# Side-chain replacements in a nanobody against Cmr5

The starting design is a 123-residue nanobody (VHH) for which no reliable position on the target is predicted. That target is Cmr5, a CRISPR type III-B/RAMP module-associated protein from Chloroflexota. All structures and binding effects described here are computed and would need confirming by experiment.

Target sequence: MSTRQTQEQERAAQAWKDVRDDVKGKKEFASEYKALAASAPADIQTNGLGQTLAFWLSKGKGEHKTLYRHLSTWVVQKMGQGDDLLRWITQTDSTRYRQATVESLAFLGWLKRFAQAEL

Starting design: QVQLQESGGGLVQAGSSLRLACAATGSISSFVLTGWYRQAPGKQRGMVAIIILNSNTFYADSVKGRFTISRDNAKNTVYLQMNSLKPEDTATYYCHAVKVSSTRRYFELYKYWGQGTQVTVSS

Predicted complex (target, then binder):
């Protein structure tokens, strides 16, 4: 299968896979992930991408680790260099930081939608 | 193997200053996040200040303008300068660090806590 998809279709496909494969069916964990994904866009808009990511890593519960991994893997693959979103955005310029924020919010929109639908 | 050791706590009067230090075994430059948390008796441990790498800092509202976090990679130490101390700052203060090791195929998160140093502020 080699049909290319639009950027939104790629975001949706990966977000669906992330929720289905890593979260769905895991009872209390799924509920916690759903709640975190629901609040994440507002947290980023209020406190910024860097602070929100730092908070998740500091809490470090299963749902924080999983949502961080989903977001970090996607955004770094699409925009960054290296293997970790927080490390990269704290070392990059303000233009790329803003672009990372936009991409993060776009991807989180799909994670939130699928978490609400499937969890 | 990372260990964190706090120092600089003590008993002081309100209005005083203290400087906490957190010495790390191993390079602190490898941590994405370092910071200070505190816990008063009967309360949950709460964030006081964090610094992401060497750049972005964040503070609890109750300490903004009074506390300053800094990081000295050469000395492998994180500092918390605490000015204008109040009785409500009384708590055990814990050093905290996070290292993330990730690739597209795996993700590991390492969290480290110090043993804590007591800060007591008398009125």
């Amino acid at each position: 299968m080699s049909t290319r998809q639009t950027q939104e279709q790629e975001r949706a496909a990966q977000a669906w896979k992330d929720v289905r494969d890593d979260v769905k069916g895991k009872k209390e964990f799924a509920s916690e992930y759903k709640a975190l994904a629901a609040s994440a866009p507002a947290d980023i808009q209020t406190n910024g991408l860097g602070q929100t990511l730092a908070f998740w890593l500091s809490k470090g519960k299963g749902e924080h680790k999983t949502l961080y991994r989903h977001l970090s893997t996607w955004v770094v693959q699409k925009m960054g260099q290296g293997d970790d979103l927080l490390r990269w955005i704290t070392q990059t310029d303000s233009t790329r930081y803003r672009q990372a924020t936009v991409e993060s919010l776009a991807f989180l929109g799909w994670l939130k939608r699928f978490a609400q639908a499937e969890l | 193997q990372v260990q964190l050791q706090e120092s600089g706590g003590g008993l002081v009067q309100a209005g005083s200053s203290l400087r906490l230090a957190c010495a790390a075994t191993g390079s602190i430059s490898s941590f994405v996040l370092t910071g200070w948390y505190r816990q008063a008796p009967g309360k949950q441990r709460g964030m006081v200040a964090i610094i992401i790498l060497n750049s972005n800092t964040f503070y609890a509202d109750s300490v903004k303008g009074r506390f300053t976090i800094s990081r000295d990679n050469a000395k492998n130490t994180v500092y918390l300068q605490m000015n204008s101390l109040k009785p409500e700052d009384t708590a055990t203060y814990y050093c905290h660090a996070v290292k993330v090791s990730s690739t597209r195929r795996y993700f590991e998160l390492y969290k480290y806590w110090g043993q804590g140093t007591q800060v007591t502020v008398s009125s």

Residues are numbered sequentially along each chain, without an antibody numbering scheme. Each candidate is built on and compared with the baseline, the best design up to that point, and every replacement is in the binder.

## 1. L33V

Here L33V, in CDR1, is examined, and predicted binding is greatly enhanced. The nanobody now takes a defined position, with V33 against the target's helical A54. The shorter side chain plausibly fits where leucine crowds the helix. This candidate becomes the baseline.

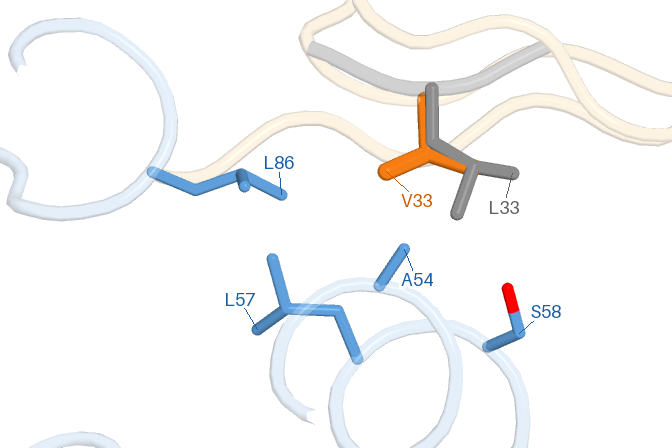
L33V with target A54, L57, S58 and L86, showing the old side chain in gray, the new in orange and the target's residues in blue. Only one of the repeated predictions is pictured each time, with dashes for its possible hydrogen bonds; some don't hold up in repeat predictions, and the text doesn't count them.

## 2. N56L

For the N56L variant, in CDR2, we expect much weaker binding than the baseline's. N56 only grazes target T90, whereas leucine rests against I89 and T90. Other contacts form, but binder S29 loses its backbone hydrogen bond to target R87, and packing with target Q91 and D84 disappears, suggesting an unfavorable rearrangement.

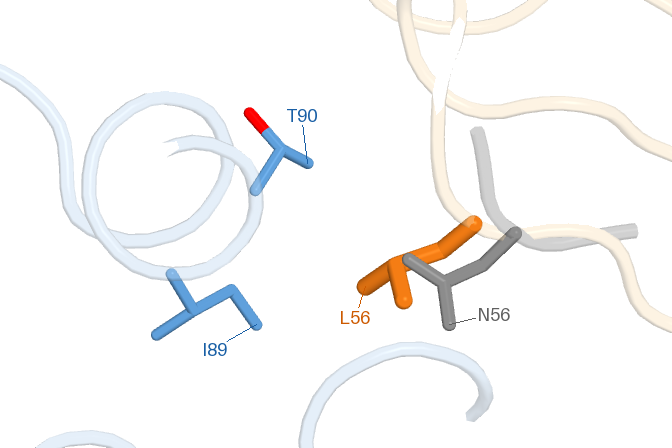
N56L beside target I89 and T90.

## 3. I52D

For I52D, in CDR2, the computed result is a large loss of binding relative to the baseline. Isoleucine touches target G50, A54, L86 and T90; aspartate keeps only T90, and neighboring binder L53 leaves target T90 and Q91. Burying a charge in this mostly nonpolar patch probably costs more than new contacts elsewhere repay.

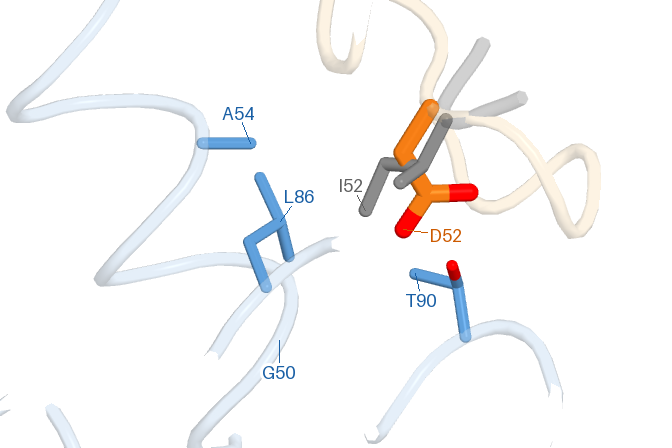
I52D among target G50, A54, L86 and T90.

## 4. S29I/S55P

The predicted outcome of S29I/S55P is a large loss of binding. In CDR1, I29 preserves the backbone hydrogen bond to target R87. In CDR2, P55 gives up a light touch on target T90, while binder I52 and L53 lose target A54 and Q91, respectively. Proline may distort the loop, although neither replacement is tested alone.

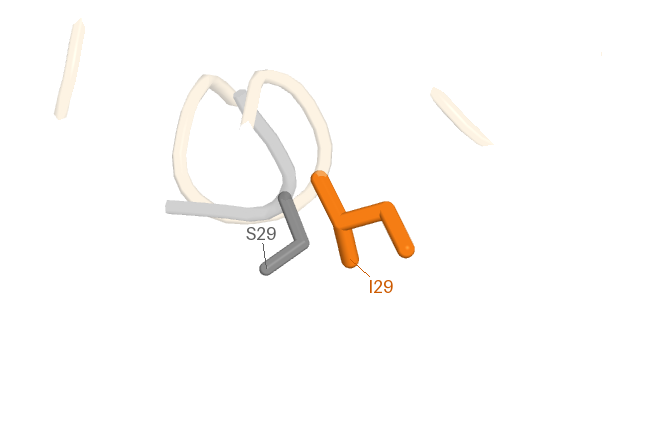
S29I, with no target residue near enough to draw.

## 5. L53T

When L53T enters CDR2, predicted affinity falls. Leucine lies across target R87, T90 and Q91; threonine keeps R87 and hydrogen-bonds to T90 but no longer reaches Q91. Covering this helix seems worth more than the added polar bond.

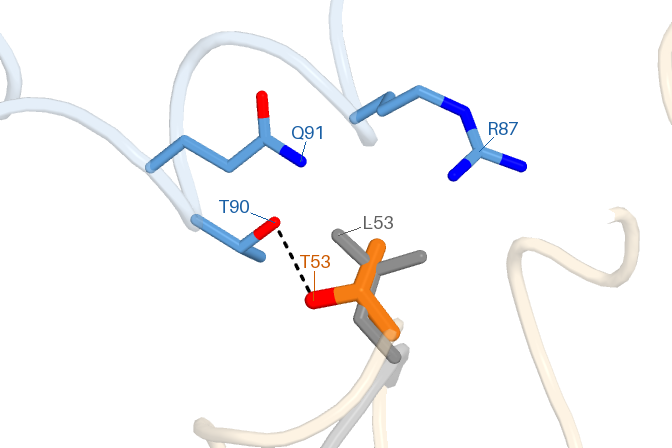
L53T against target R87, T90 and Q91.

## 6. V33F

The binder with V33F is predicted to underperform the baseline by a wide margin. Valine sits against target A54, whereas phenylalanine, like the original leucine, leaves the nanobody without a dependable placement. Space here appears too tight for either larger side chain.

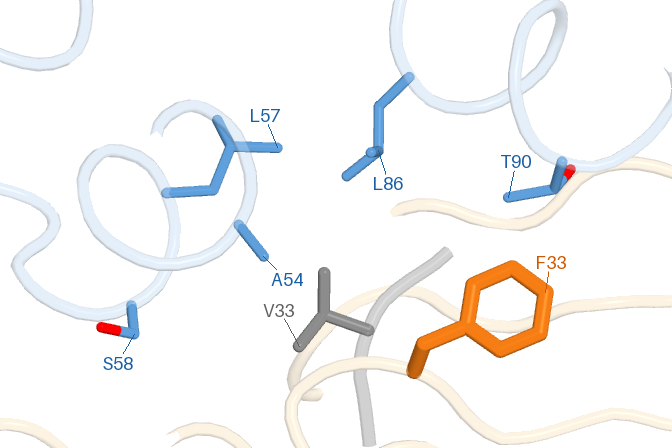
V33F with target A54, L57, S58, L86 and T90.

## 7. I52V/V98F

Here I52V/V98F is examined, and modelled binding is sharply diminished. In the baseline, I52 covers the patch around target A54, and V98 in CDR3 meets target L57; the candidate has no well-defined binding position. Lost coverage or aromatic crowding could be responsible, but the effects cannot be separated.

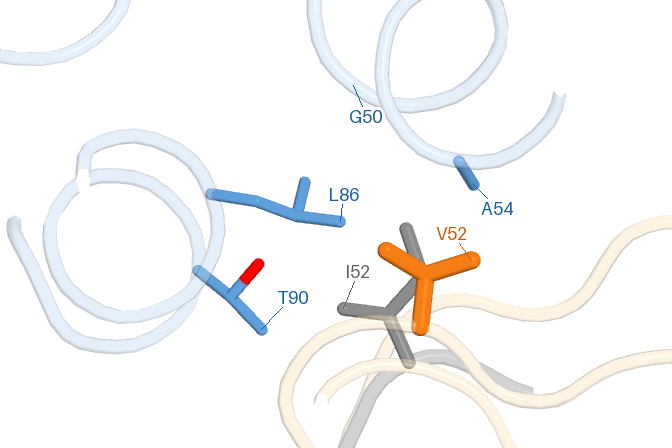
I52V laid onto the baseline's pose, with target G50, A54, L86 and T90.

## 8. S30D/L109I

For S30D/L109I, we expect stronger binding than the baseline's. In CDR1, D30 keeps serine's backbone hydrogen bond to target R87. In CDR3, I109 retains leucine's contact with target L57 and adds G60 and K65. Broader packing may help, as may a negative charge near the arginine. Both replacements join L33V in the baseline.

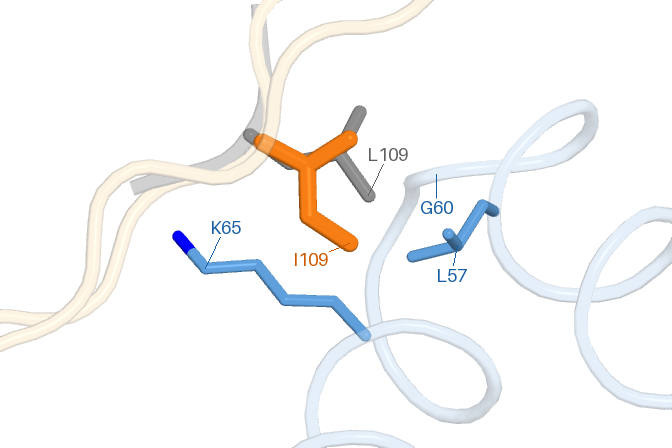
L109I beside target L57, G60 and K65.

## 9. V100D/E108D

For V100D/E108D, in CDR3, computed binding shows a large loss relative to the baseline. Previously, V100 contacts target L57 and D84, and E108 forms a salt bridge with target K65. The nanobody now sits differently, with D100 bridging to target R113 and D108 lacking a steady partner. Repulsion from target D84 and the shorter reach of D108 are both plausible causes.

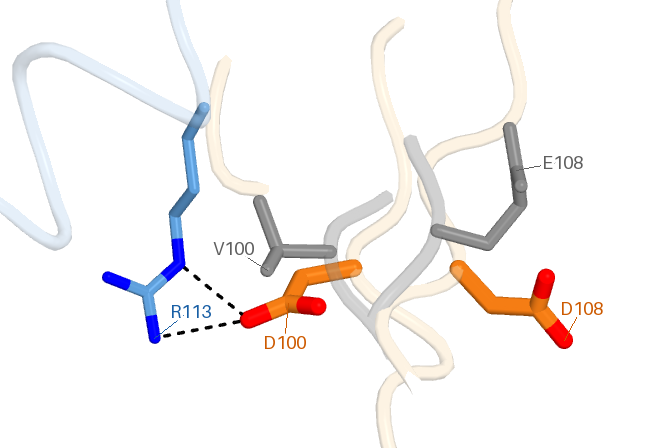
V100D/E108D with target R113, the old binder laid onto the new pose.

## 10. V32A

The expected outcome of V32A, in CDR1, is a severe loss of binding. Valine nestles against target L86 and R87, whereas alanine merely brushes L57. The nanobody shifts, and its H96 leaves target S58, suggesting that valine's bulk helps seat the wider interface.

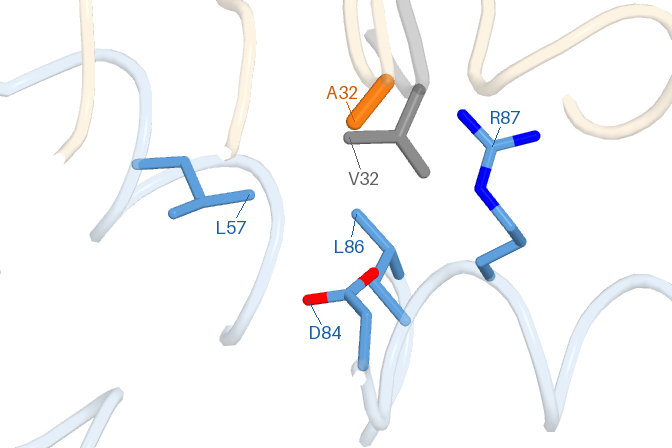
V32A with target L57, D84, L86 and R87.

## 11. I52W

With I52W in the binder, predicted affinity roughly holds. Tryptophan keeps target G50, A54 and L86 and trades T90 for Q51. Binder Y37 gains hydrogen bonds to target S58, and binder V33 reaches target L57, but the salt bridge to target K65 is lost. These changes apparently cancel, and the baseline keeps I52.

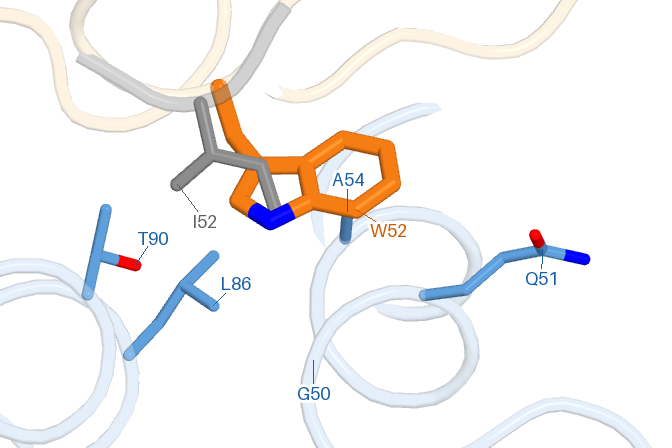
I52W among target G50, Q51, A54, L86 and T90.

## 12. F107L

The binder with F107L, in CDR3, underperforms the baseline in predicted binding. Leucine touches the same target residues, K65, Y68 and R69, and adds a backbone hydrogen bond to K65. The contacts therefore do not explain the loss, though a flat ring may cover this surface better.

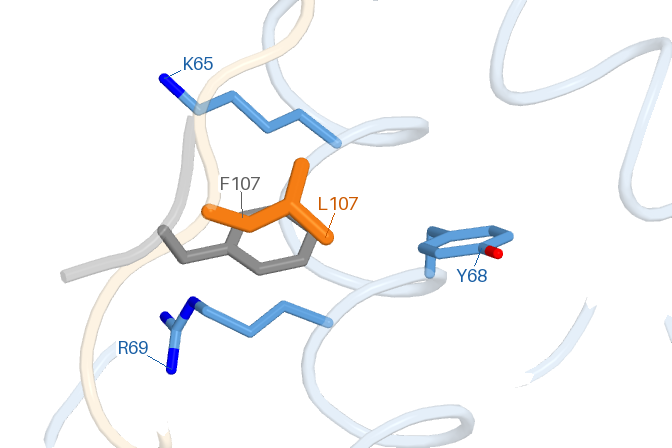
F107L against target K65, Y68 and R69.

## 13. V32W/S102R

Here V32W/S102R is examined, and computed binding is greatly diminished. W32 keeps target R87 but exchanges L86 for D84. In CDR3, R102 forms a salt bridge with target D84, where serine only skims D83. Despite further new contacts, binder D30 loses its bond to target R87, and packing with target Q91 and S58 is disrupted. Either larger residue might displace the loops.

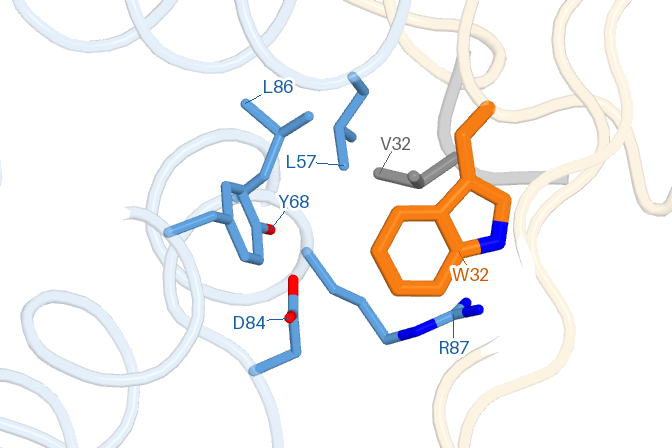
V32W with target L57, Y68, D84, L86 and R87.

## 14. V32Y/V98Y

For V32Y/V98Y, we expect far weaker binding than the baseline's. The valines lie against target L86 and R87 (V32) and L57 (V98); with tyrosines, no credible arrangement emerges. One or both rings are probably too large.

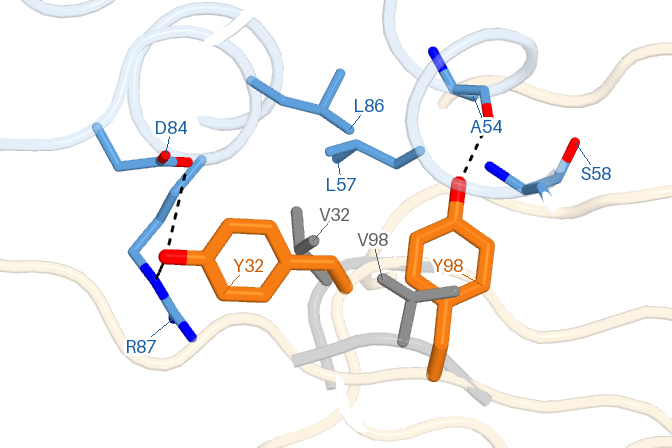
V32Y/V98Y with target A54, L57, S58, D84, L86 and R87.

## 15. S29R/F107M

For S29R/F107M, the modelled result is a loss of binding relative to the baseline. R29 maintains the backbone hydrogen bond to target R87. M107 keeps target Y68 and R69 but swaps K65 for S72, and binder E108 loses its salt bridge. A looser hold on target K65 may matter, though neither replacement is isolated.

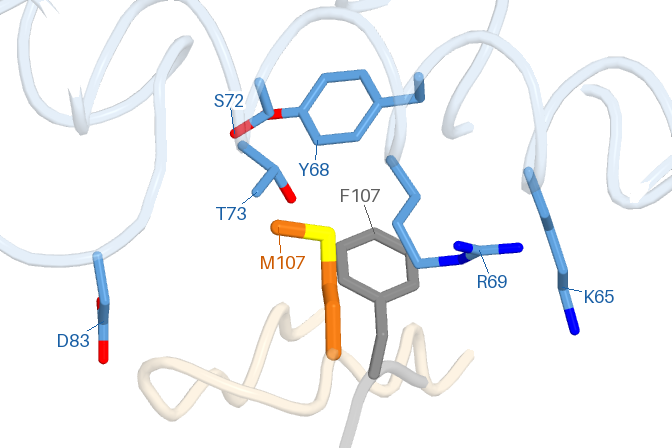
F107M with target K65, Y68, R69, S72, T73 and D83.

## 16. F58S

The predicted outcome of F58S, in CDR2, is a large loss of binding. Phenylalanine leans on target Q51, while serine makes no lasting contact. The ring presumably supplies packing surface that a small polar residue cannot.

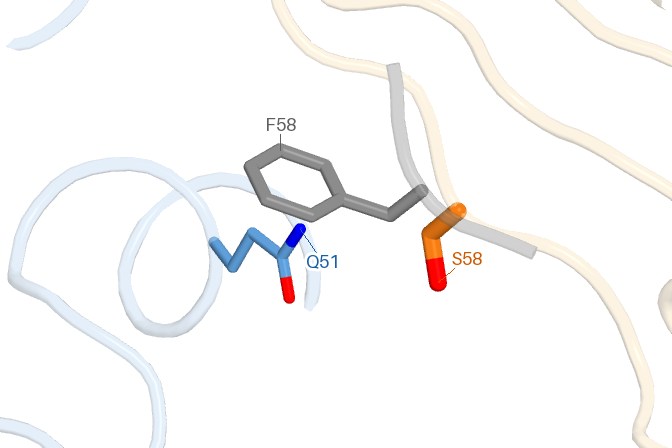
F58S beside target Q51.

## 17. H96Y/F107Y

When H96Y/F107Y enters CDR3, predicted affinity falls steeply. In the baseline, H96 meets target S58, and F107 covers target K65, Y68 and R69; the candidate cannot be placed reliably. Extra bulk at 96 or the added hydroxyl at 107 could be at fault.

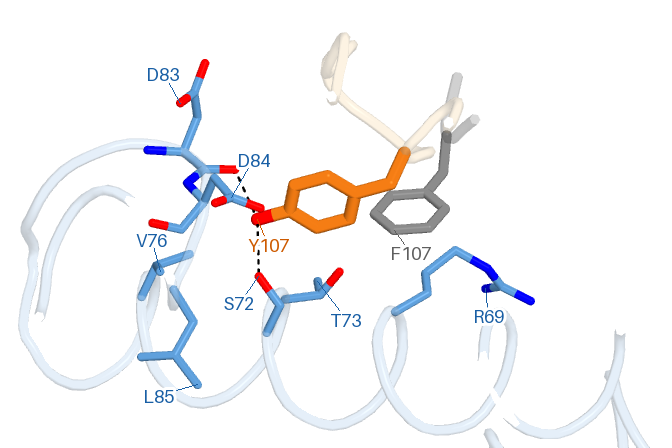
F107Y with target R69, S72, T73, V76, D83, D84 and L85.

## What the target asks of a binder

The best design is candidate 8, carrying L33V/S30D/L109I. Its interface is confidently modelled, and it is predicted to bind far better than the starting design.

Final design: QVQLQESGGGLVQAGSSLRLACAATGSISDFVVTGWYRQAPGKQRGMVAIIILNSNTFYADSVKGRFTISRDNAKNTVYLQMNSLKPEDTATYYCHAVKVSSTRRYFEIYKYWGQGTQVTVSS

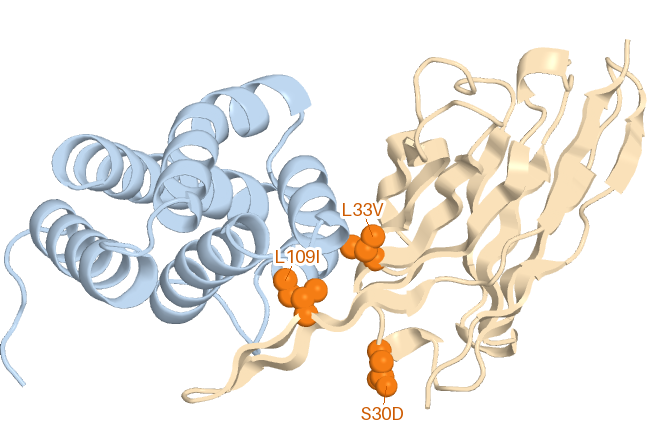
The final complex, with the target pale blue, the binder pale orange and side chains that differ from the start as orange spheres.

The predictions favor compact nonpolar side chains against target A54, L57 and L86. Valine at binder position 33 is the clearest case, and valine also beats alanine at 32. Valines at 98 and 100 are supported only by paired replacements. Position 52 appears to need hydrophobic bulk, accepting isoleucine or tryptophan.

Around this center, the predictions favor broad hydrophobic coverage: binder L53 across target R87, T90 and Q91, binder F58 on target Q51, and binder F107 over target K65, Y68 and R69. Binder E108 and I109 also engage target K65, although the benefit of I109 cannot be separated from that of D30. Binder S29 and D30 hold target R87 through backbone hydrogen bonds, while binder H96 and K111 line the target from S58 to G60.

The predictions disfavor enlarging binder position 33, charging 52, placing leucine at 56, and shrinking 32, 53, 58 or 107. Paired replacements also caution against aromatic rings at 32 and 98. A new hydrogen bond or salt bridge brings no predicted gain in these candidates when established contacts are given up for it.